A minibinder against a Pseudomonas winged helix-turn-helix transcriptional regulator

Target: MSHSQSAATNTFEQLELTASCGTVMSLCIQQNVVRLHDHHFQLKPTPSRLLALLIRHGEQVVNRQTVLTEVWGYDFDPGTKIIDVQICYLRKALAAVHAPFEIKTHRGRGISLRSLGNVNVGNRSR

Starting binder, 63 residues: SNHYLFHLSLEEMLDFAEYAKQQPEELKKIGKELEETLKKNGGEPKKNDEAMSEFLDKVMDVQ

Predicted complex (target, then binder):
């Protein structure tokens, strides 16, 4: 008699954030998969942990030490561009799928995920 | 193009190159490549965005 294991695949955790335009972005923590509109893509583990942290904070500012602790487990600040590289990569990934979010740097305070409102990224001069 | 615009100045991109050049062997090479490409681009924003995009991909692949 075989024993059926039916529920293991349903343990995946999904984090969601809704932009002001109504678009829902989700991140599967176990797979590091982002879903948005009809797009999906996989992130490397480090940028995925950073995105998860920002989603969990909603659109609130996350200070630099919290990012260092939660993404790398550091209790010190190396004073380098270690976070900035991840932010820049995430900006590229979100732009590629026209995500209605930006990652905003708040000088001296930290970073946040912010809705772009009614516009697609990439319009300049107006 | 809109997909590749990082909203970074050339100075900020060069700062990323300098950061990478201070890292171990593979990241150092990637940082030097970014710096040299930015110098060749003559300030052209589209080419600089492409160079930065490629740099970020290489960095993620190495770490």
């Amino acid at each position: 008699m075989s024993h059926s294991q039916s529920a293991a695949t349903n343990t995946f955790e999904q984090l969601e954030l809704t932009a002001s335009c109504g678009t829902v972005m989700s991140l599967c923590i176990q797979q590091n998969v982002v879903r948005l509109h009809d797009h999906h893509f996989q992130l490397k583990p480090t940028p995925s942990r950073l995105l998860a942290l920002l989603i969990r904070h909603g659109e609130q500012v996350v200070n630099r030490q919290t990012v260092l602790t939660e993404v790398w487990g550091y209790d010190f600040d190396p004073g380098t561009k270690i976070i900035d590289v991840q932010i820049c990569y995430l900006r590229k990934a979100l732009a590629a799928v026209h995500a209605p979010f930006e990652i905003k740097t708040h000088r001296g305070r930290g970073i946040s995920l912010r809705s772009l409102g009614n516009v697609n990224v990439g319009n300049r001069s107006r | 193009s809109n997909h590749y615009l990082f909203h970074l100045s050339l100075e900020e991109m060069l700062d990323f190159a300098e950061y990478a050049k201070q890292q171990p062997e593979e990241l150092k090479k990637i940082g030097k490549e970014l710096e040299e490409t930015l110098k060749k681009n003559g300030g052209e924003p589209k080419k600089n965005d492409e160079a930065m995009s490629e740099f970020l991909d290489k960095v993620m692949d190495v770490q």

The site centers on a helical stretch of the target from I82 to A95, with loop residues T80 and K81 just before it and K44, T46 and P47 nearby. The binder meets it with helices 1 and 3 and its N-terminal loop. Every structure and outcome here is computed, with no laboratory measurement behind it. Each candidate changes binder residues in the incumbent, the best design so far, and is compared with it.

The first candidate is F16Y+L56V. F16, in helix 1, rests on target K81, D84 and V85, and L56, in helix 3, on target C88 and Y89. Through these changes, predicted affinity falls sharply. No reliable bound structure emerges. An added hydroxyl and a shorter, branched side chain could each disturb the nonpolar fit.

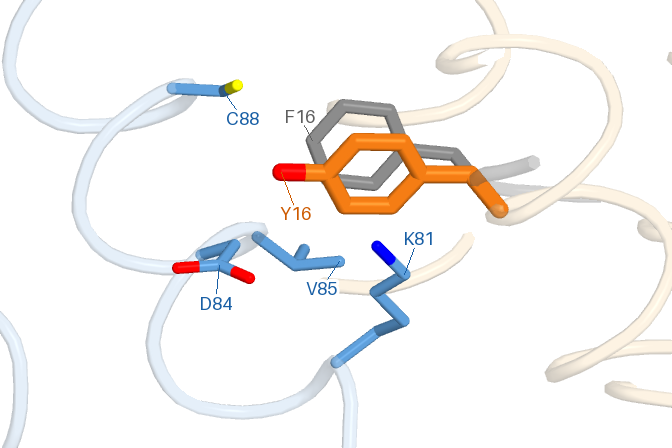
F16Y beside target K81, D84, V85 and C88, with the old side chain gray, the new one orange and the target's residues blue. Dashes in these pictures mark polar contacts in a single prediction; only those that persist from model to model count as bonds in the text.

In F6T+Y19F, loop residue F6 starts against target C88 and K92, and Y19, in helix 1, against target T80, K81 and V85. The variant is dropped, as it is predicted to bind far worse. F19 keeps those contacts and adds target I82, and binder Y4 reaches target R91. But T6 makes no lasting contact and binder S53 packs less against target K92, so losing the loop's ring seems the likelier cause.

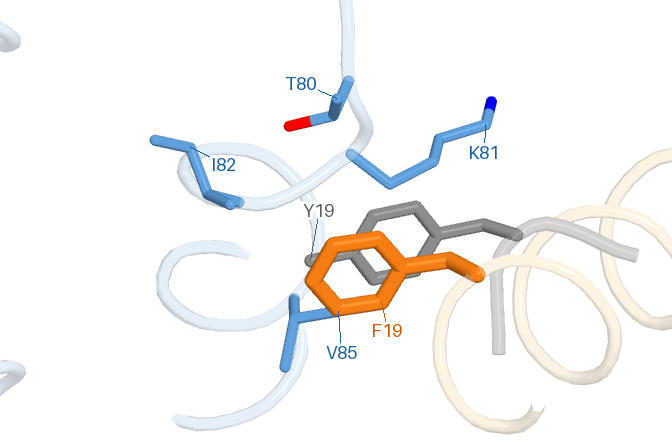
Y19F with target T80, K81, I82 and V85.

M52F+E54K alters helix 3, where M52 only grazes target C88 and E54 has no regular partner. When it comes to this pair, predicted binding gets better, and it becomes the incumbent. F52 now packs against target C88, while K54 stays off the target. A broad, rigid ring plausibly covers the cysteine better than methionine does, though the charge reversal may also contribute.

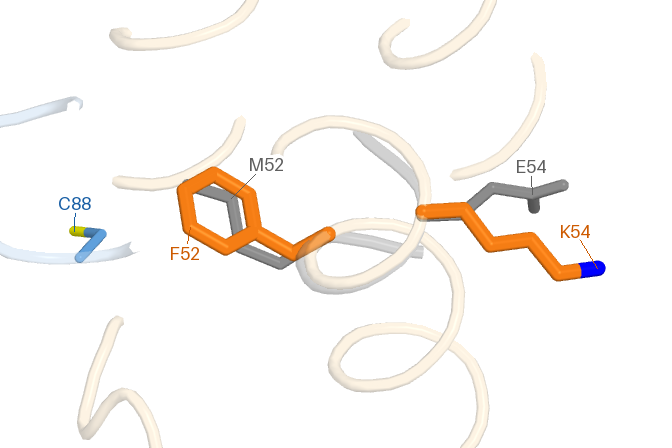
M52F and E54K, with target C88.

D15R+Q63L changes a helix 1 residue that brushes target K81 and the terminal residue, which brushes target K44. The computed consequence is much weaker binding. R15 still skims target K81 and L63 skims target Q86, while binder F16 loses target C88 and binder Y19 and M60 lose target V85. Placing arginine near a lysine may unsettle the wider interface.

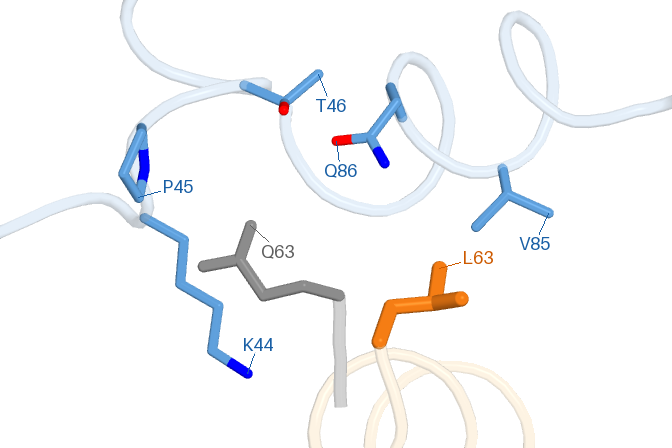
Q63L with target K44, T46, V85 and Q86.

In F16I+D61Q, F16 spans target K81, D84, V85 and C88, and D61, in helix 3, forms a salt bridge with target K44. With these changes, modelled affinity drops steeply. I16 retains only target K81, and Q61 has no stable partner. Binder L8 picks up target C88, but binder Y19 and M60 come off target V85. Lost ring coverage and a lost charge pair could both matter.

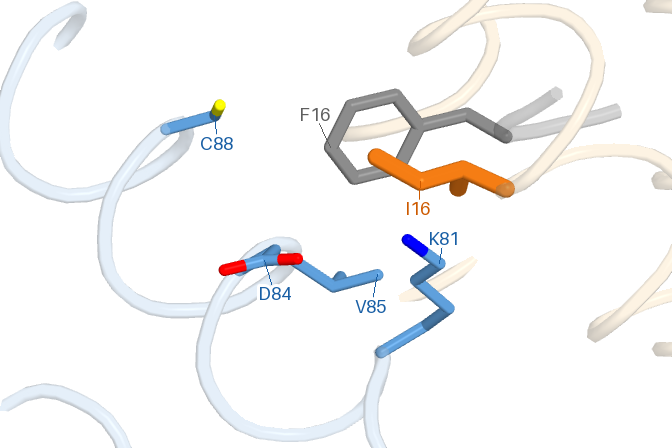
F16I with target K81, D84, V85 and C88.

S53E+L56V replaces a helix 3 serine that hydrogen-bonds to target K92, including through backbone, and the leucine on target C88 and Y89. This variant is set aside, with far poorer predicted binding. E53 forms a salt bridge with target K92, and V56 keeps the leucine's partners. Binder V59 gains target V85 as binder Y19 loses it. The serine's close hydrogen bonds may be worth more than another charge pair, or valine may fill the space less well.

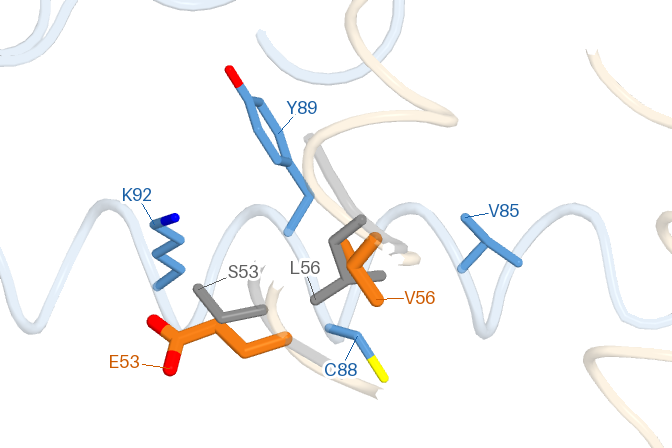
S53E and L56V with target V85, C88, Y89 and K92.

L34F+K46E changes binder positions in helices 2 and 3, neither in steady contact with the target. As for this pair, predicted binding improves, and it is the new incumbent. F34 and E46 also stay off the target, so their contacts do not explain the gain. An effect on the binder's own fold or charge is possible.

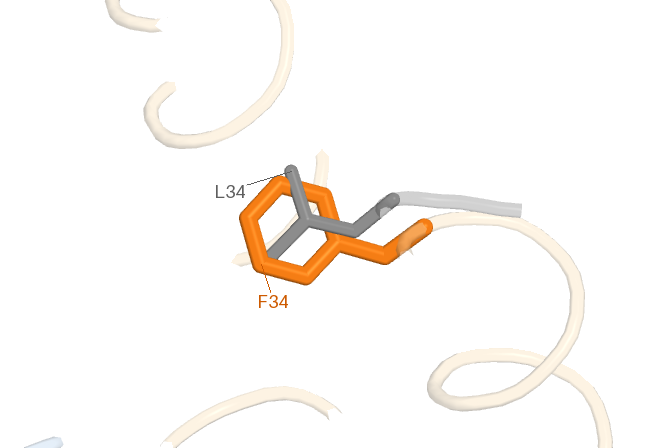
L34F, with no target residue close enough to draw.

F6A+D57M involves two partners of target K92: F6 lies against it, and D57, in helix 3, forms a salt bridge with it. The predicted result is a large loss of binding. The model cannot place this binder with confidence, perhaps because the lysine loses both a nonpolar cover and a countercharge.

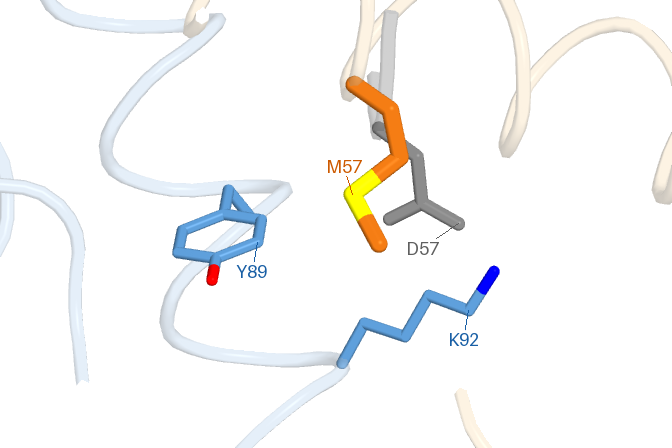
D57M with target Y89 and K92.

In L56F+Q63N, the incumbent's L56 sits on target V85, C88 and Y89, and its Q63 hydrogen-bonds to target Q86. Through this pair, expected affinity falls a long way. The bound arrangement is uncertain. Phenylalanine may crowd the leucine's space, and the shorter asparagine may not reach its partner.

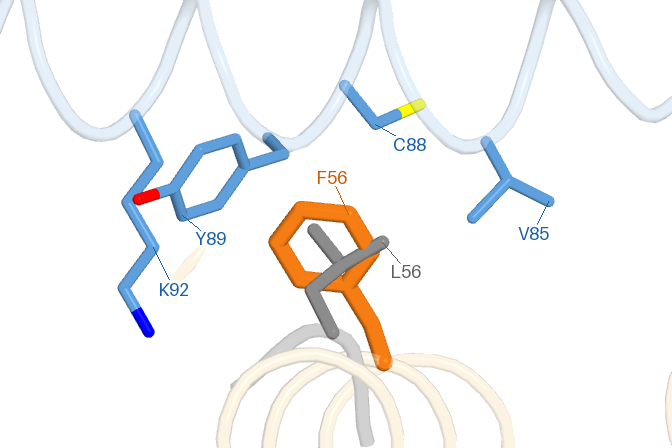
L56F with target V85, C88, Y89 and K92.

F16L+M60L changes the ring over target K81, D84, V85 and C88, and the helix 3 methionine that touches target P47, V85, Q86 and Y89. The variant is discarded, predicted to bind much worse. No dependable pose is found. Both replacements are hydrophobic, which suggests that shape and reach matter at one or both positions.

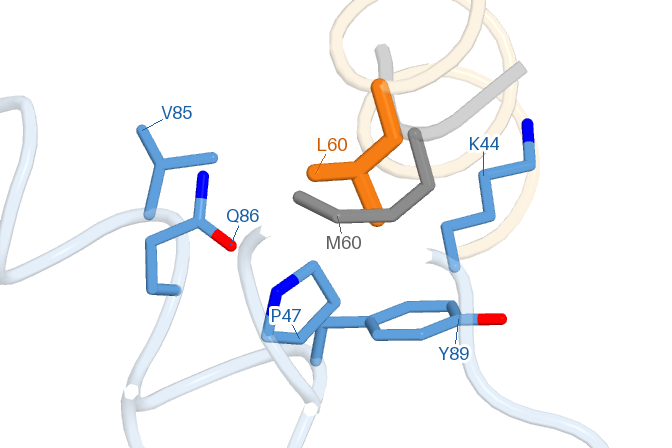
M60L with target K44, P47, V85, Q86 and Y89.

F52Q+L56A alters neighbors on helix 3, F52 on target C88 and L56 on target V85, C88 and Y89. For this pair, computed binding gets far worse. The model settles on no clear complex. A polar amide and a small methyl group probably leave the patch around the cysteine poorly covered.

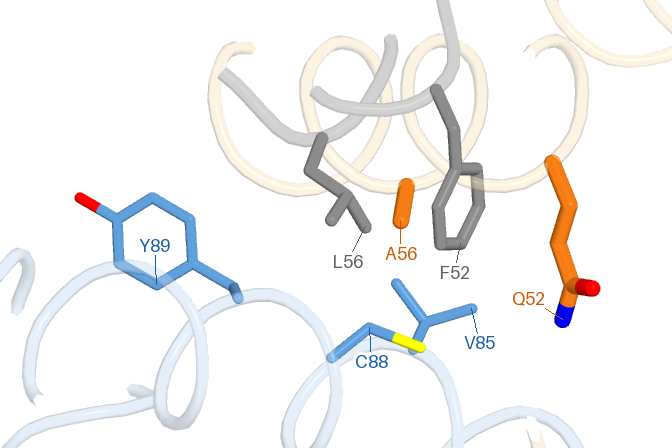
F52Q and L56A with target V85, C88 and Y89.

L56K+M60K replaces two side chains that share target V85 and Y89. The modelled consequence is a severe weakening of binding. No trustworthy pose results. Lysines here would probably bury charge against nonpolar surface, on a face already carrying target K44 and K92.

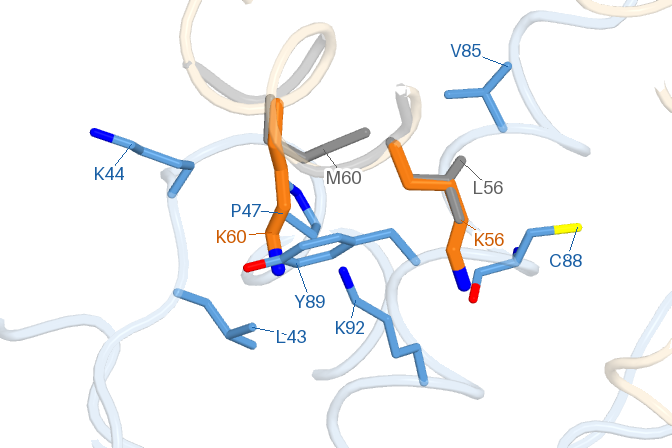
L56K and M60K, laid onto the earlier design's pose, with target K44, P47, V85, C88, Y89 and K92.

In F52Y+Q63E, F52 covers target C88 and Q63 hydrogen-bonds to target Q86. With the binder so modified, predicted affinity declines greatly. Its placement is unresolved. The added hydroxyl may be hard to accommodate, or the terminal contact may need a neutral amide that can donate a hydrogen bond.

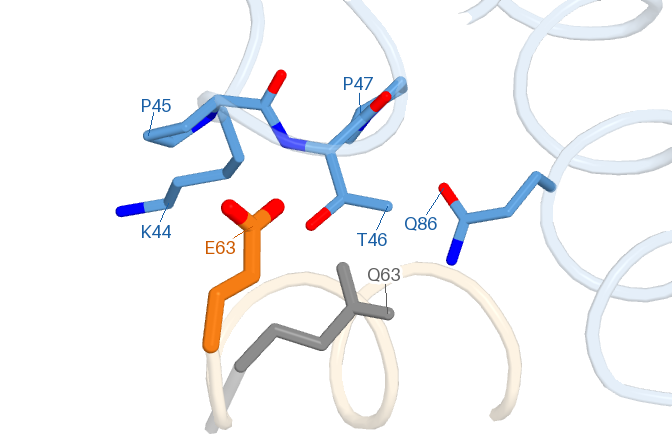
Q63E, laid onto the earlier design's pose, with target K44, T46, P47 and Q86.

F52P+M60K changes the ring on target C88 and the methionine on target P47, V85, Q86 and Y89. This variant is not kept, as its predicted binding is far weaker. It has no convincing bound structure. Proline likely disrupts helix 3, and lysine brings charge to a largely nonpolar contact.

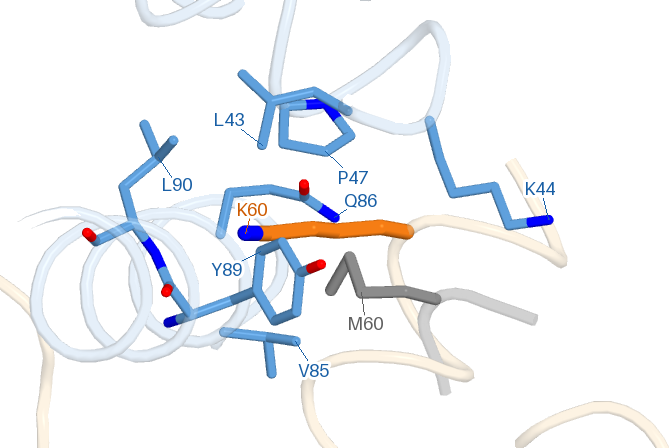
M60K, laid onto the earlier design's pose, with target K44, P47, V85, Q86 and Y89.

M60W+Q63H replaces two residues that meet target Q86, M60 by packing and Q63 by a hydrogen bond. Here, expected binding gets much worse. The model is unsure where the binder sits. Tryptophan may be too bulky for the space a flexible methionine fills, and histidine may miss the glutamine's geometry.

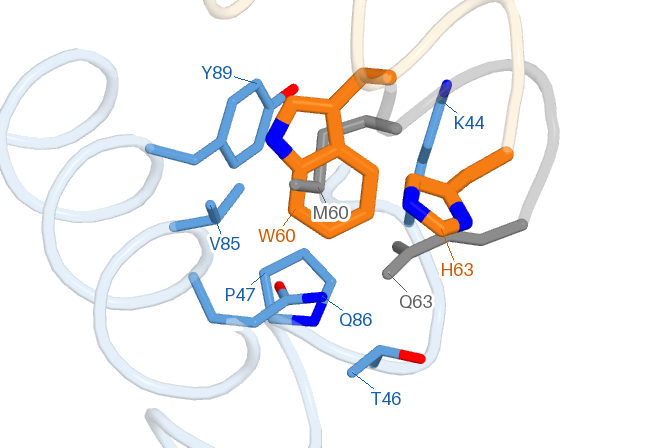
M60W and Q63H with target K44, P47, V85, Q86 and Y89.

In Y4D+S53Y, loop residue Y4 lies on target K92 and A95, and S53 hydrogen-bonds to target K92. The computed effect is a steep decline in binding. D4 has no consistent contact and Y53 only grazes the lysine, while binder L5 moves onto target K92 and binder F6 onto target R91. The loop appears to shift without making up for the lost ring and hydrogen bonds.

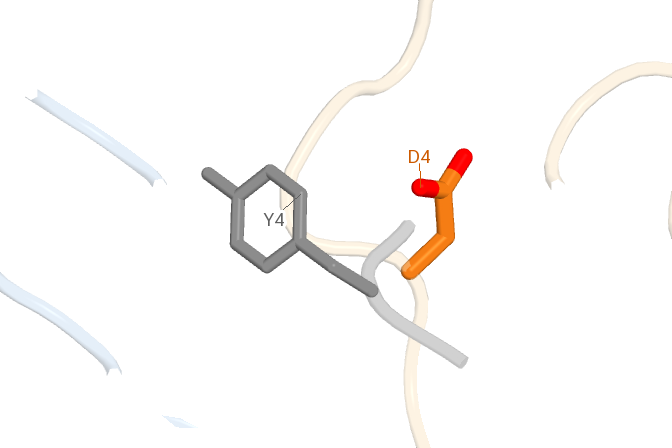
Y4D, with the old binder laid onto the new pose and no target residue close enough to draw.

Y19F+D57L changes the tyrosine on target T80, K81, I82 and V85 and the aspartate paired with target K92. Through these changes, predicted affinity falls heavily. No firm pose emerges. F19 kept its contacts in F6T+Y19F, which points toward the missing salt bridge, although that candidate also fared badly and the hydroxyl may matter.

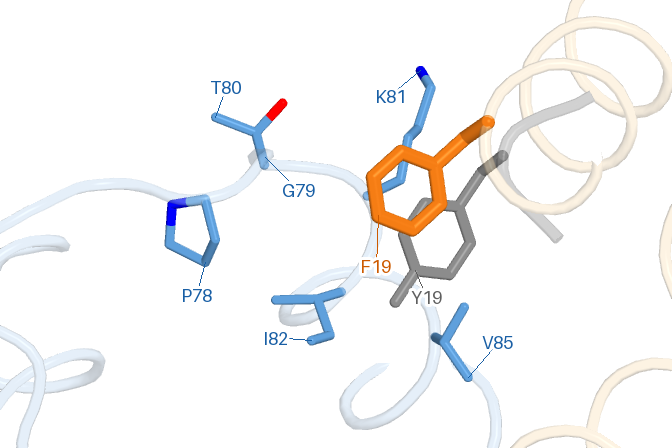
Y19F with target T80, K81, I82 and V85.

F16H+D57N alters the ring on target K81, D84, V85 and C88 and the salt bridge to target K92. The variant is dropped, with much poorer modelled binding. Its position on the target is uncertain. Both replacements roughly preserve shape, so histidine's polarity, asparagine's lack of charge or both may be responsible.

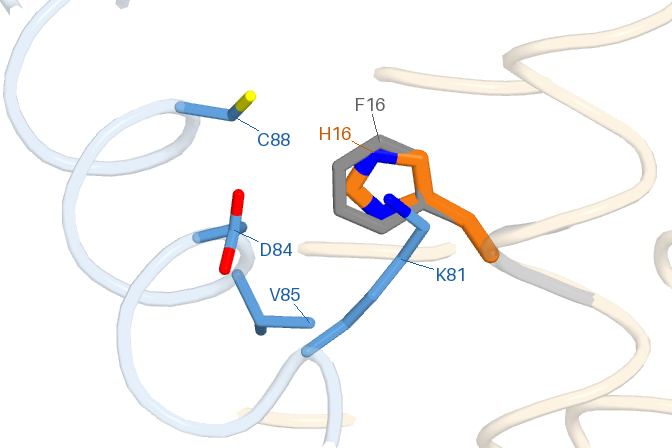
F16H, laid onto the earlier design's pose, with target K81, D84, V85 and C88.

In F52I+D57M, F52 rests on target C88 and D57 pairs with target K92. When it comes to this pair, predicted binding is far worse. The model gives no assured complex. Isoleucine lacks the ring's flat face and methionine cannot balance the lysine's charge, and either could account for the loss.

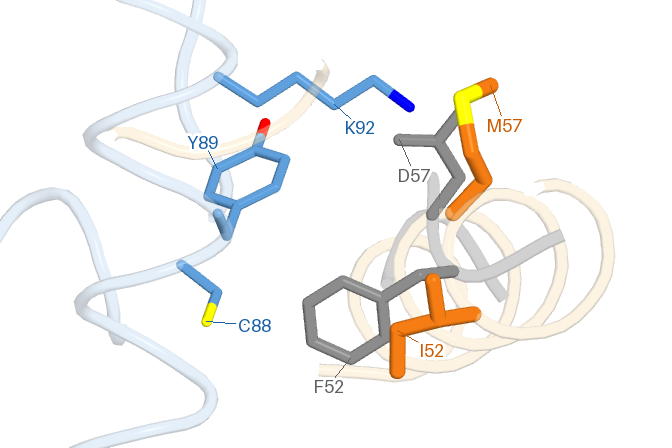
F52I and D57M with target C88, Y89 and K92.

The best design overall carries L34F+K46E+M52F+E54K and is predicted to bind far better than the start, with a confidently modelled interface.

Final binder: SNHYLFHLSLEEMLDFAEYAKQQPEELKKIGKEFEETLKKNGGEPEKNDEAFSKFLDKVMDVQ

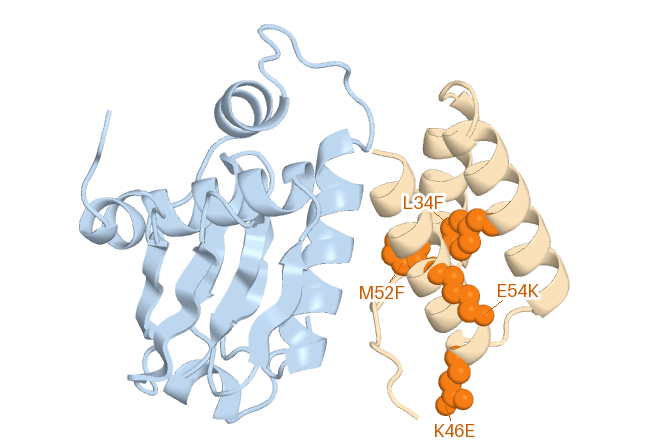
The whole final complex, with the target pale blue, the binder pale orange and side chains that differ from the start as orange spheres.

The predictions favor close nonpolar cover over target V85, C88 and Y89, with polar contacts at the edges. On the binder, that means phenylalanine at 16 and 52, leucine at 56 and methionine at 60, supported by Y19 and V59. Target K92 is best met by the rings of binder Y4 and F6, a small hydrogen-bonding serine at 53 and a negative charge at 57. Binder D15 beside target K81 and binder Q63 bonded to target Q86 complete the rim, and F34, E46 and K54 are retained away from the interface.

All changes came in pairs, so these preferences for individual residues are inferences. The predictions argue against adding charge or polarity to the nonpolar center, resizing the side chains at 16, 56 and 60, putting proline in helix 3, or stripping target K92 of its partners.